Biochemist: How does a binder grip a surface of small helical residues and greasy patches, interrupted by charged side chains that would rather stay in water?

Structural biologist: That is the problem posed by this HTH domain-containing protein from Nocardia, and our binder is a nanobody. Every structure and binding outcome here is computed, and none is measured.

Biochemist: Here are the sequences, numbered sequentially along each chain rather than by an antibody scheme.

Target: MALTETKAKVLGALAESERRLTVRELSELTELSERVADQDAAELERSGLAQGNGRGYRITGAGRALASKPVYREYGR

Starting nanobody: QVQLQESGGGLVQAGGSLRLSCAGSGRFSSVIAMAWFRQAPGKEREFVSSIGRYLGRTVYRDSVKGRFTIARDNAANAVYLQMNSLKPEDTAVYYCAARDIFSGVDYWGQGTQVTVSS

Backbone model:
């Protein structure tokens, strides 16, 4: 799947996080407007890469599989 | 496409310090982490430290914890490695790396030599 630049930023922030991130937190971390961060997170949810509720978004297993693992864990191969 | 250029390597006596820099250029929108690796002659390249692009979470190889500190400047697409209490075993070529979110694509610098004399 090809991601737009802004969606790649949102997915990256979700992949780094161990918890749900609010739209405001996504906006702050990615430096995107809240509107763009929300639109991108919702689109990631429609694609099964994120899961939202009234408190924010978290990455799904499918989303984490798409996102790169932390560099440390990858280079042991 | 991402390009990385390391600097700051050199010759230093054991117990000394060096600060490595890595300047990035190109499109960083899909980069999710930056890292330092090192390779001594005749050995496999090994992980040293990494930092996440968004939350700034750090990971260190056990043998450098407490001596090395990774830092970032996202506006400059840069990562730094402060190396204190250097030991001869830290002698290696140090490489900067950037991990792309699309997995299987890692960008690498050309490396900077660090030599620690006893």
């Amino acid at each position: 799947m090809a991601l737009t630049e802004t969606k790649a930023k949102v997915l990256g922030a979700l992949a780094e996080s161990e918890r749900r991130l609010t739209v405001r937190e996504l906006s702050e971390l990615t430096e995107l407007s809240e509107r763009v961060a929300d639109q991108d997170a919702a689109e990631l949810e429609r694609s099964g890469l994120a899961q939202g509720n009234g408190r924010g978004y978290r990455i799904t297993g499918a989303g984490r599989a798409l996102a790169s693992k932390p560099v440390y864990r990858e280079y042991g191969r | 496409q991402v390009q990385l250029q390391e600097s700051g390597g050199g010759l230093v006596q054991a117990g000394g310090s060096l600060r490595l820099s890595c300047a990035g250029s190109g499109r960083f929108s899909s980069v999710i982490a930056m890292a330092w690796f090192r390779q001594a002659p005749g050995k496999e390249r090994e992980f040293v430290s990494s930092i996440g692009r968004y939350l700034g979470r750090t990971v260190y190889r056990d043998s450098v914890k407490g001596r090395f500190t990774i830092a970032r400047d996202n506006a400059a697409n840069a990562v730094y490695l402060q190396m204190n209490s250097l030991k001869p075993e830290d002698t290696a070529v140090y490489y900067c790396a950037a991990r792309d979110i699309f997995s299987g694509v890692d960008y690498w610098g050309q490396g900077t030599q660090v030599t620690v004399s006893s």

Does binding survive the change Y54Q, in CDR2, intact?

Structural biologist: No, it is predicted to weaken greatly. The binder's Y54 lies against target K9, G12, A13 and T30, and its backbone hydrogen-bonds to target E16. With glutamine, no reliable pose emerges. Glycine and alanine leave a flat patch on a helix, which probably suits a ring better than a flexible polar chain.

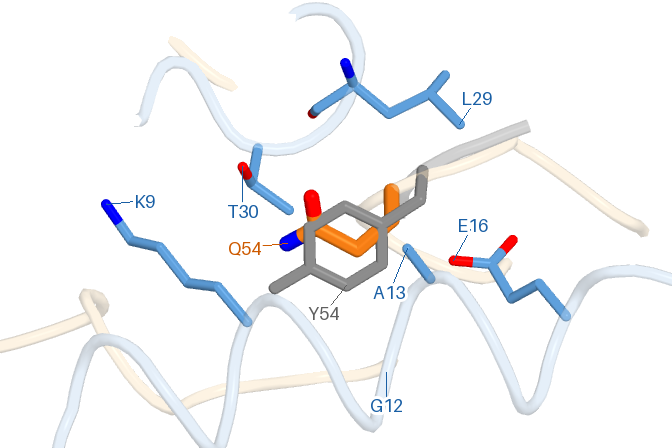
Y54Q beside target K9, G12, A13 and T30, with the old side chain gray, the new one orange and target residues blue. Each close-up shows one of several predicted models, with close polar atoms joined by dashes; the text counts only contacts that most of the models share.

Biochemist: Would the nanobody bind better or worse after D106N, in CDR3?

Structural biologist: Neither, it should be similar. The aspartate hydrogen-bonds to target Y75 and rests against it, whereas asparagine only grazes target P70, V71 and E74. That hydrogen bond seems dispensable. We keep the starting sequence as the parent sequence, replacing it only when a variant does better.

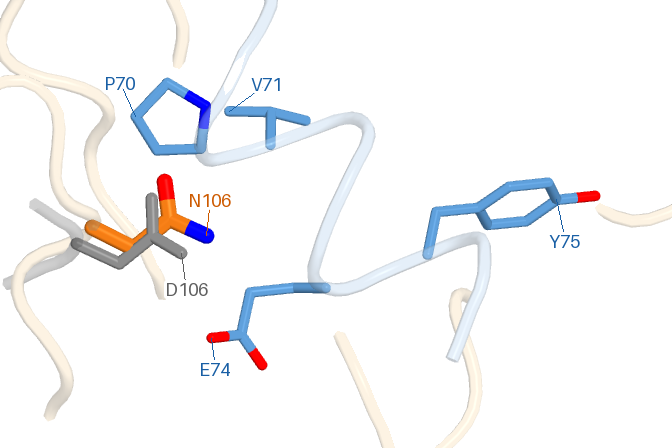
D106N with target P70, V71, E74 and Y75.

Biochemist: Does Y54P cost us anything in binding?

Structural biologist: Yes, a large loss is predicted, with no dependable pose. Proline removes the aromatic cover over target G12 and A13, restricts the loop and lacks the backbone NH that could bond to target E16. Glutamine keeps that NH and also fares badly, so the missing ring may be explanation enough.

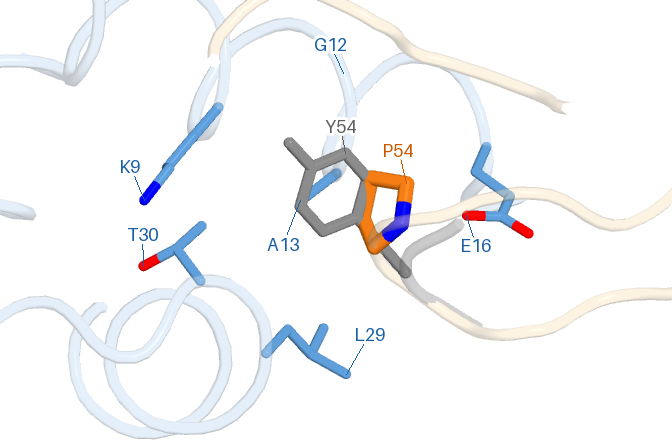
Y54P with target G12, A13, E16 and nearby residues.

Biochemist: Suppose A33G were present in CDR1. Would this become a poorer binder?

Structural biologist: No, it is expected to be about as good as before. Neither alanine nor glycine makes a lasting contact with the target, so the methyl group apparently matters little. The parent sequence stays.

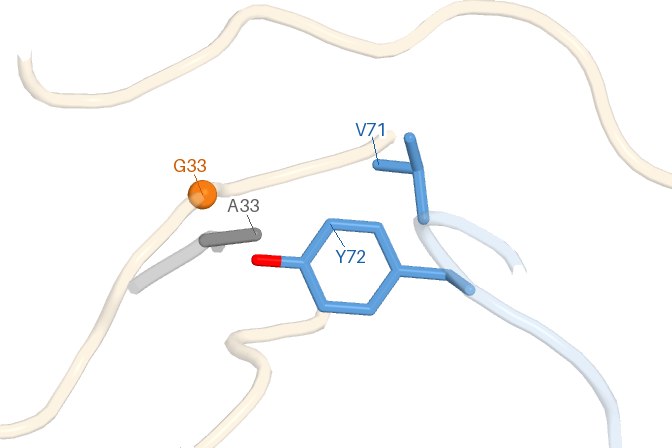
A33G with target V71 and Y72.

Biochemist: Does binding survive A35Y, also in CDR1?

Structural biologist: Yes, intact, by prediction. Alanine makes no steady contact, while tyrosine reaches target V71, and the binder's R99 gains a hydrogen bond to the backbone of target S68. Extra contacts do not guarantee an advantage, and we keep alanine.

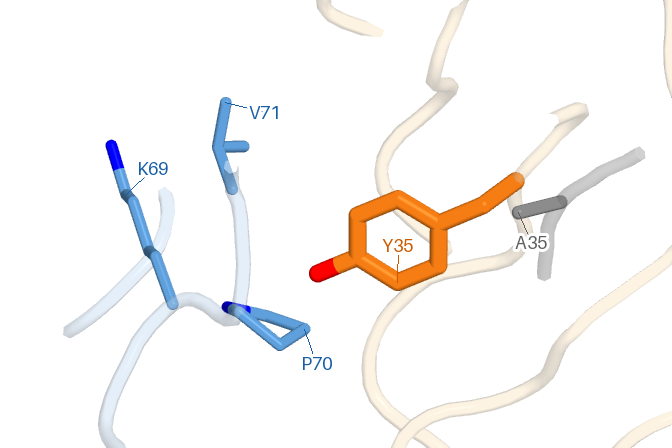
A35Y with target K69, P70 and V71.

Biochemist: Would it bind better or worse after V59W, in CDR2?

Structural biologist: Better, the predictions say. Valine has no consistent contact, and tryptophan only brushes target E16, but the binder's I32 now settles against target G12 and A67. The benefit may be indirect, with the bulky ring altering how the loops sit. W59 enters the parent sequence.

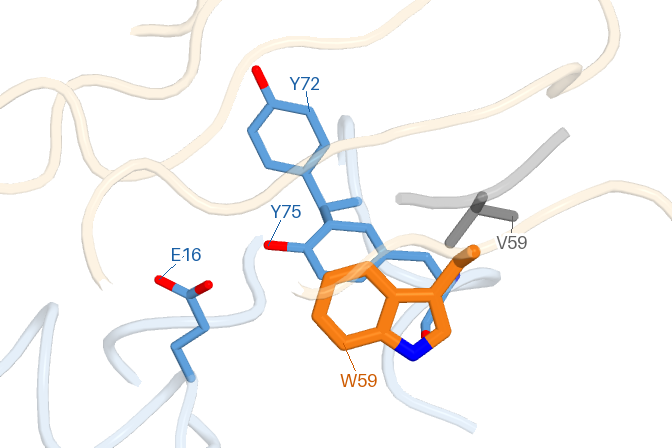
V59W with target E16, Y72 and Y75.

Biochemist: Do Y54F and L55I together cost us anything?

Structural biologist: No, the pair gains predicted binding. F54 keeps the tyrosine's contacts and adds target L29, so the hydroxyl appears unnecessary. I55, like leucine, lies against target E16, S17 and L29, and both backbones still bond to E16. The hydrophobic fit may be snugger, though neither change can be credited alone. Both are carried forward.

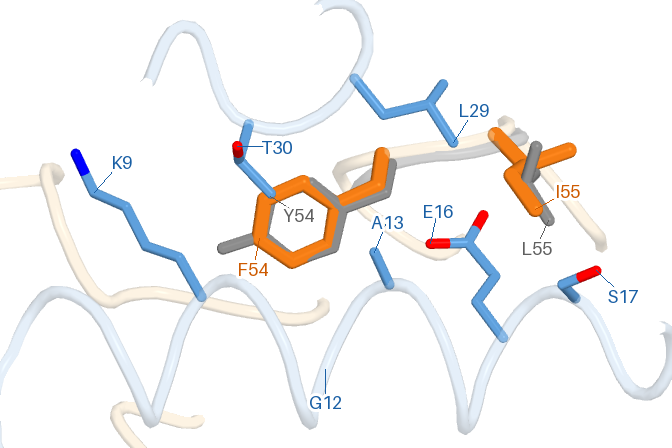
Y54F and L55I with target G12, A13, E16, S17 and L29.

Biochemist: Suppose I55G were present, with I101L in CDR3. Would it be a poorer binder?

Structural biologist: Yes, a far poorer one in the models, with no trustworthy pose. Glycine strips away the side chain that meets target E16, S17 and L29. Leucine moves the branch point of a residue nestled against target L3, A8 and A67. Either could be responsible, and we keep both isoleucines.

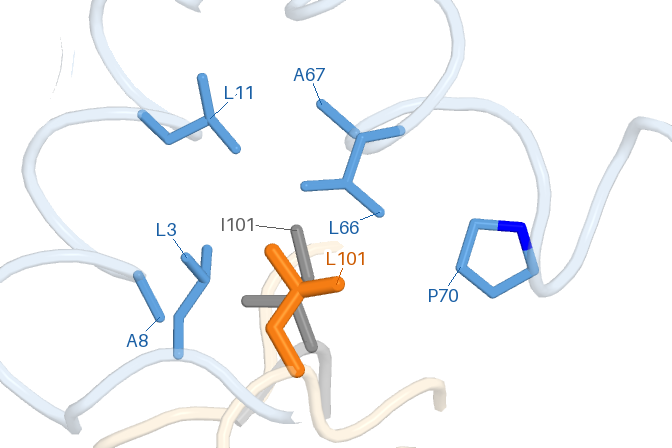
I101L with target L3, A8, L11 and A67.

Biochemist: Does binding survive S30L in CDR1 with R53M in CDR2?

Structural biologist: No, it is predicted to weaken. L30 just skims target A8, where serine had no steady contact. M53 lacks the backbone bond that R53 makes to target E16, and the binder's F54 loses target L29 and T30. The binder's I32 and A33 pick up target P70, but that seemingly cannot offset a loosened CDR2. The effects of the changes cannot be separated.

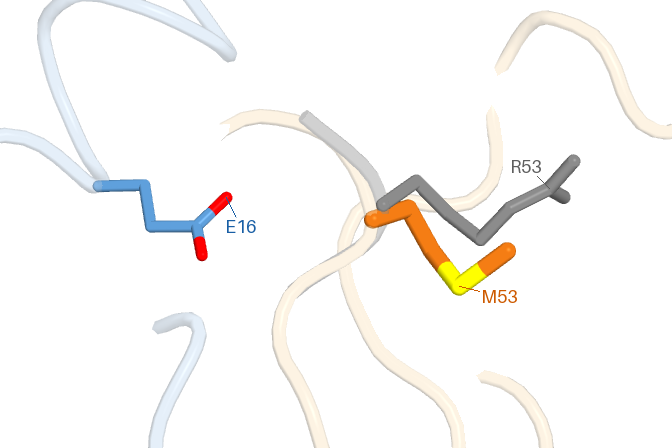
R53M with target E16.

Biochemist: Better or worse after I55V with G56L?

Structural biologist: Much worse, apparently, in the prediction. Both positions keep their backbone bonds to target E16, but V55 no longer meets target S17, and the binder's R57 loses its backbone bond and packing with E16. Glycine permits turns that leucine resists, so the loop may be distorted, although the valine could contribute too.

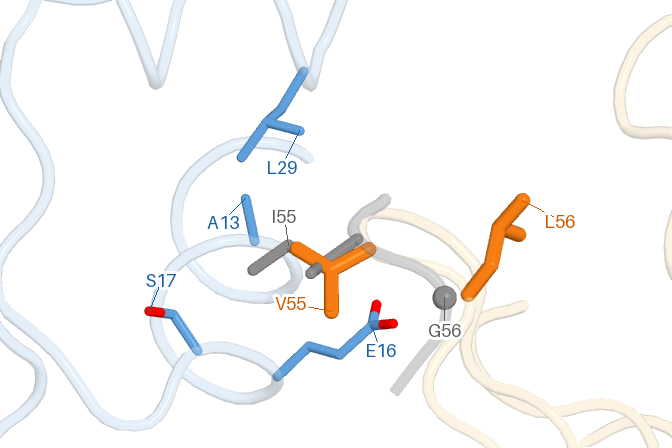
I55V and G56L with target A13, E16, S17 and L29.

Biochemist: Does G52Y in CDR2, with R99F in CDR3, cost us anything?

Structural biologist: Yes, much of the predicted binding is lost. Glycine hardly touches target E16, whereas Y52 presses on E16 and Y72 and bonds to the Y72 backbone. F99 keeps the arginine's contact with target V71 and adds Y75. But the pose shifts, the binder's R53 loses its bond to E16, and its I101 leaves target A8. The added bulk, at either position or both, probably displaces more valuable contacts.

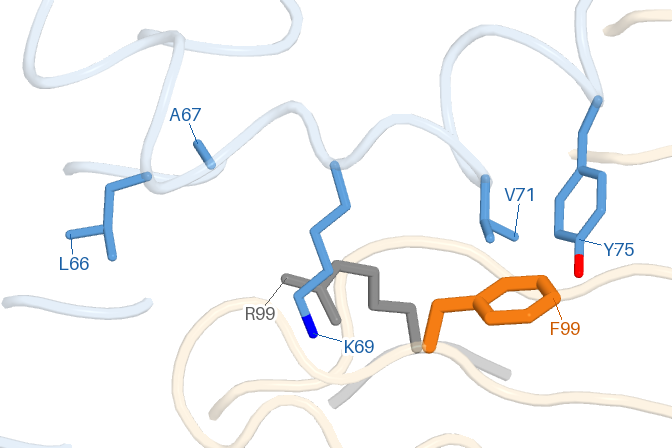
R99F with target K69, V71 and Y75.

Biochemist: Suppose I32F were present in CDR1. Would we have a poorer binder?

Structural biologist: Yes, a poorer one is expected. In this comparison isoleucine rests on target Y72, while phenylalanine spreads across A67, V71 and Y72. The binder's framework residue F37 loses target Y75. The larger ring may unsettle that region, though the contacts do not clearly explain the decline.

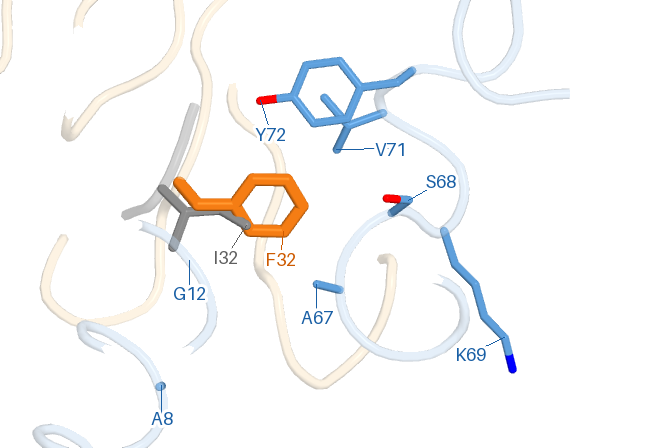
I32F with target A67, V71 and Y72.

Biochemist: Does binding survive S29P in CDR1 together with I55V?

Structural biologist: No, the models have it weakening. Serine hydrogen-bonds to target E5, while proline only leans on it. V55 retains target E16 but loses S17 and L29. In the binder's CDR3, I101 loses target A8 and F102 loses target E5. Either change could contribute.

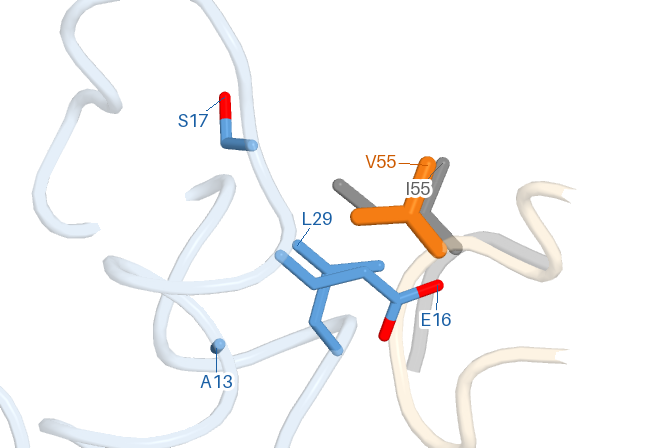
I55V with target E16, S17 and L29.

Biochemist: Would it bind better or worse with I55V alone?

Structural biologist: Worse, according to the prediction. Valine keeps the backbone bond and meets target E16 and S17, but misses L29, and the binder's I101 again leaves target A8. Being a carbon shorter, valine seems unable to span the patch that leucine and isoleucine cover. It suffices for a decline without the proline, so I55 stays.

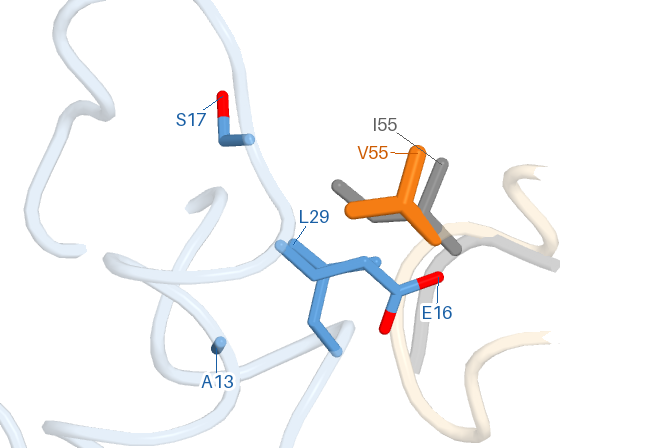
I55V alone with target A13, E16, S17 and L29.

Biochemist: Does I101E cost us anything?

Structural biologist: Yes, predicted binding drops. Glutamate still lies against target A8 and A67 but gives up L3. It brings a carboxylate into nonpolar surroundings, where shedding water is probably costly without a compensating charge. We keep isoleucine.

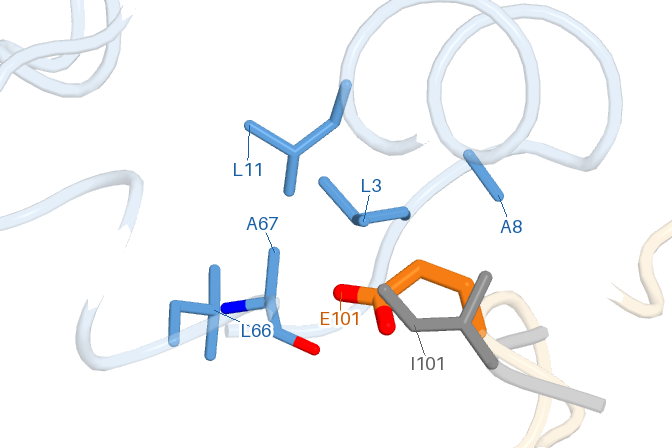
I101E with target L3, A8, L11 and A67.

Biochemist: Suppose F102V were present in CDR3. Would it become a poorer binder?

Structural biologist: No, a better one is predicted. Phenylalanine touches target L3, T4 and E5, and valine only L3. The binder's S29 gains packing against target E5, while its F37 loses target Y75. A compact side chain may leave CDR1 more room, but the contacts alone do not settle why. V102 joins the parent sequence.

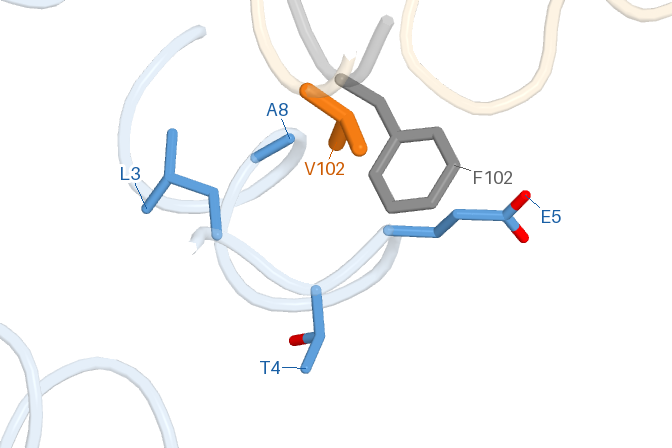
F102V with target L3, T4, E5 and A8.

Biochemist: Does binding survive I32L with W59V?

Structural biologist: No, it is predicted to weaken sharply. L32 keeps the isoleucine's contacts with target G12 and A67. In this parent sequence W59 lies against target Y75 and R77, and valine reaches neither. The binder's I101 also loses target A8, and its R53 comes near target K9, a like charge. New contacts from binder R45 and R57 do not compensate. Losing tryptophan is the likelier cause, though it is not isolated here.

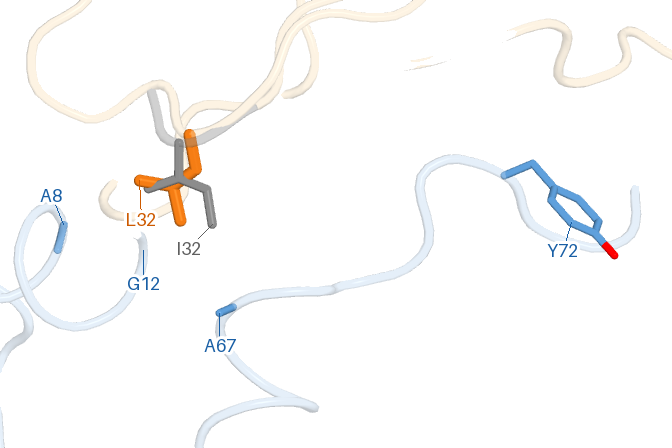
I32L with target A8, G12, A67 and Y72.

Biochemist: Which design comes out best overall?

Structural biologist: The one carrying Y54F, L55I, V59W and F102V. It has a confidently modelled interface and is predicted to bind far better than the start.

Final nanobody: QVQLQESGGGLVQAGGSLRLSCAGSGRFSSVIAMAWFRQAPGKEREFVSSIGRFIGRTWYRDSVKGRFTIARDNAANAVYLQMNSLKPEDTAVYYCAARDIVSGVDYWGQGTQVTVSS

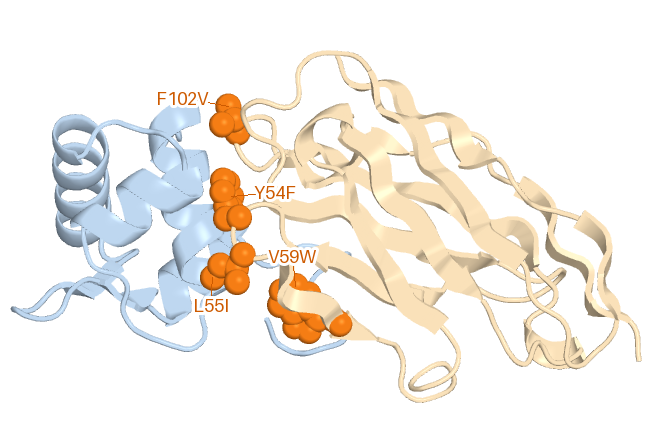
The whole final complex, with the target pale blue, the binder pale orange and side chains that differ from the start as orange spheres.

Biochemist: What does this target want from a binder?

Structural biologist: The predictions favor a CDR2 whose backbone, from R53 through R57, hydrogen-bonds to target E16, with R57 forming a salt bridge to target E18. They favor an aromatic ring at binder position 54 over target G12 and A13, isoleucine or leucine at 55 reaching target S17 and L29, and tryptophan at 59 against target Y75 and R77.

Elsewhere on the binder, they favor isoleucine at 101 among target L3, A8, L11 and A67, a compact valine at 102 beside target L3, and isoleucine at 32 against target G12 and A67. The binder's R27 and S29 supply polar partners for target E5, while positions 33, 35 and 106 tolerate the substitutions tried.

They disfavor glutamine or proline at binder position 54, a shorter side chain at 55, a negative charge at 101 and phenylalanine at 32. Bulk in place of the binder's G52 or G56 also looks risky, although that evidence comes only from paired changes.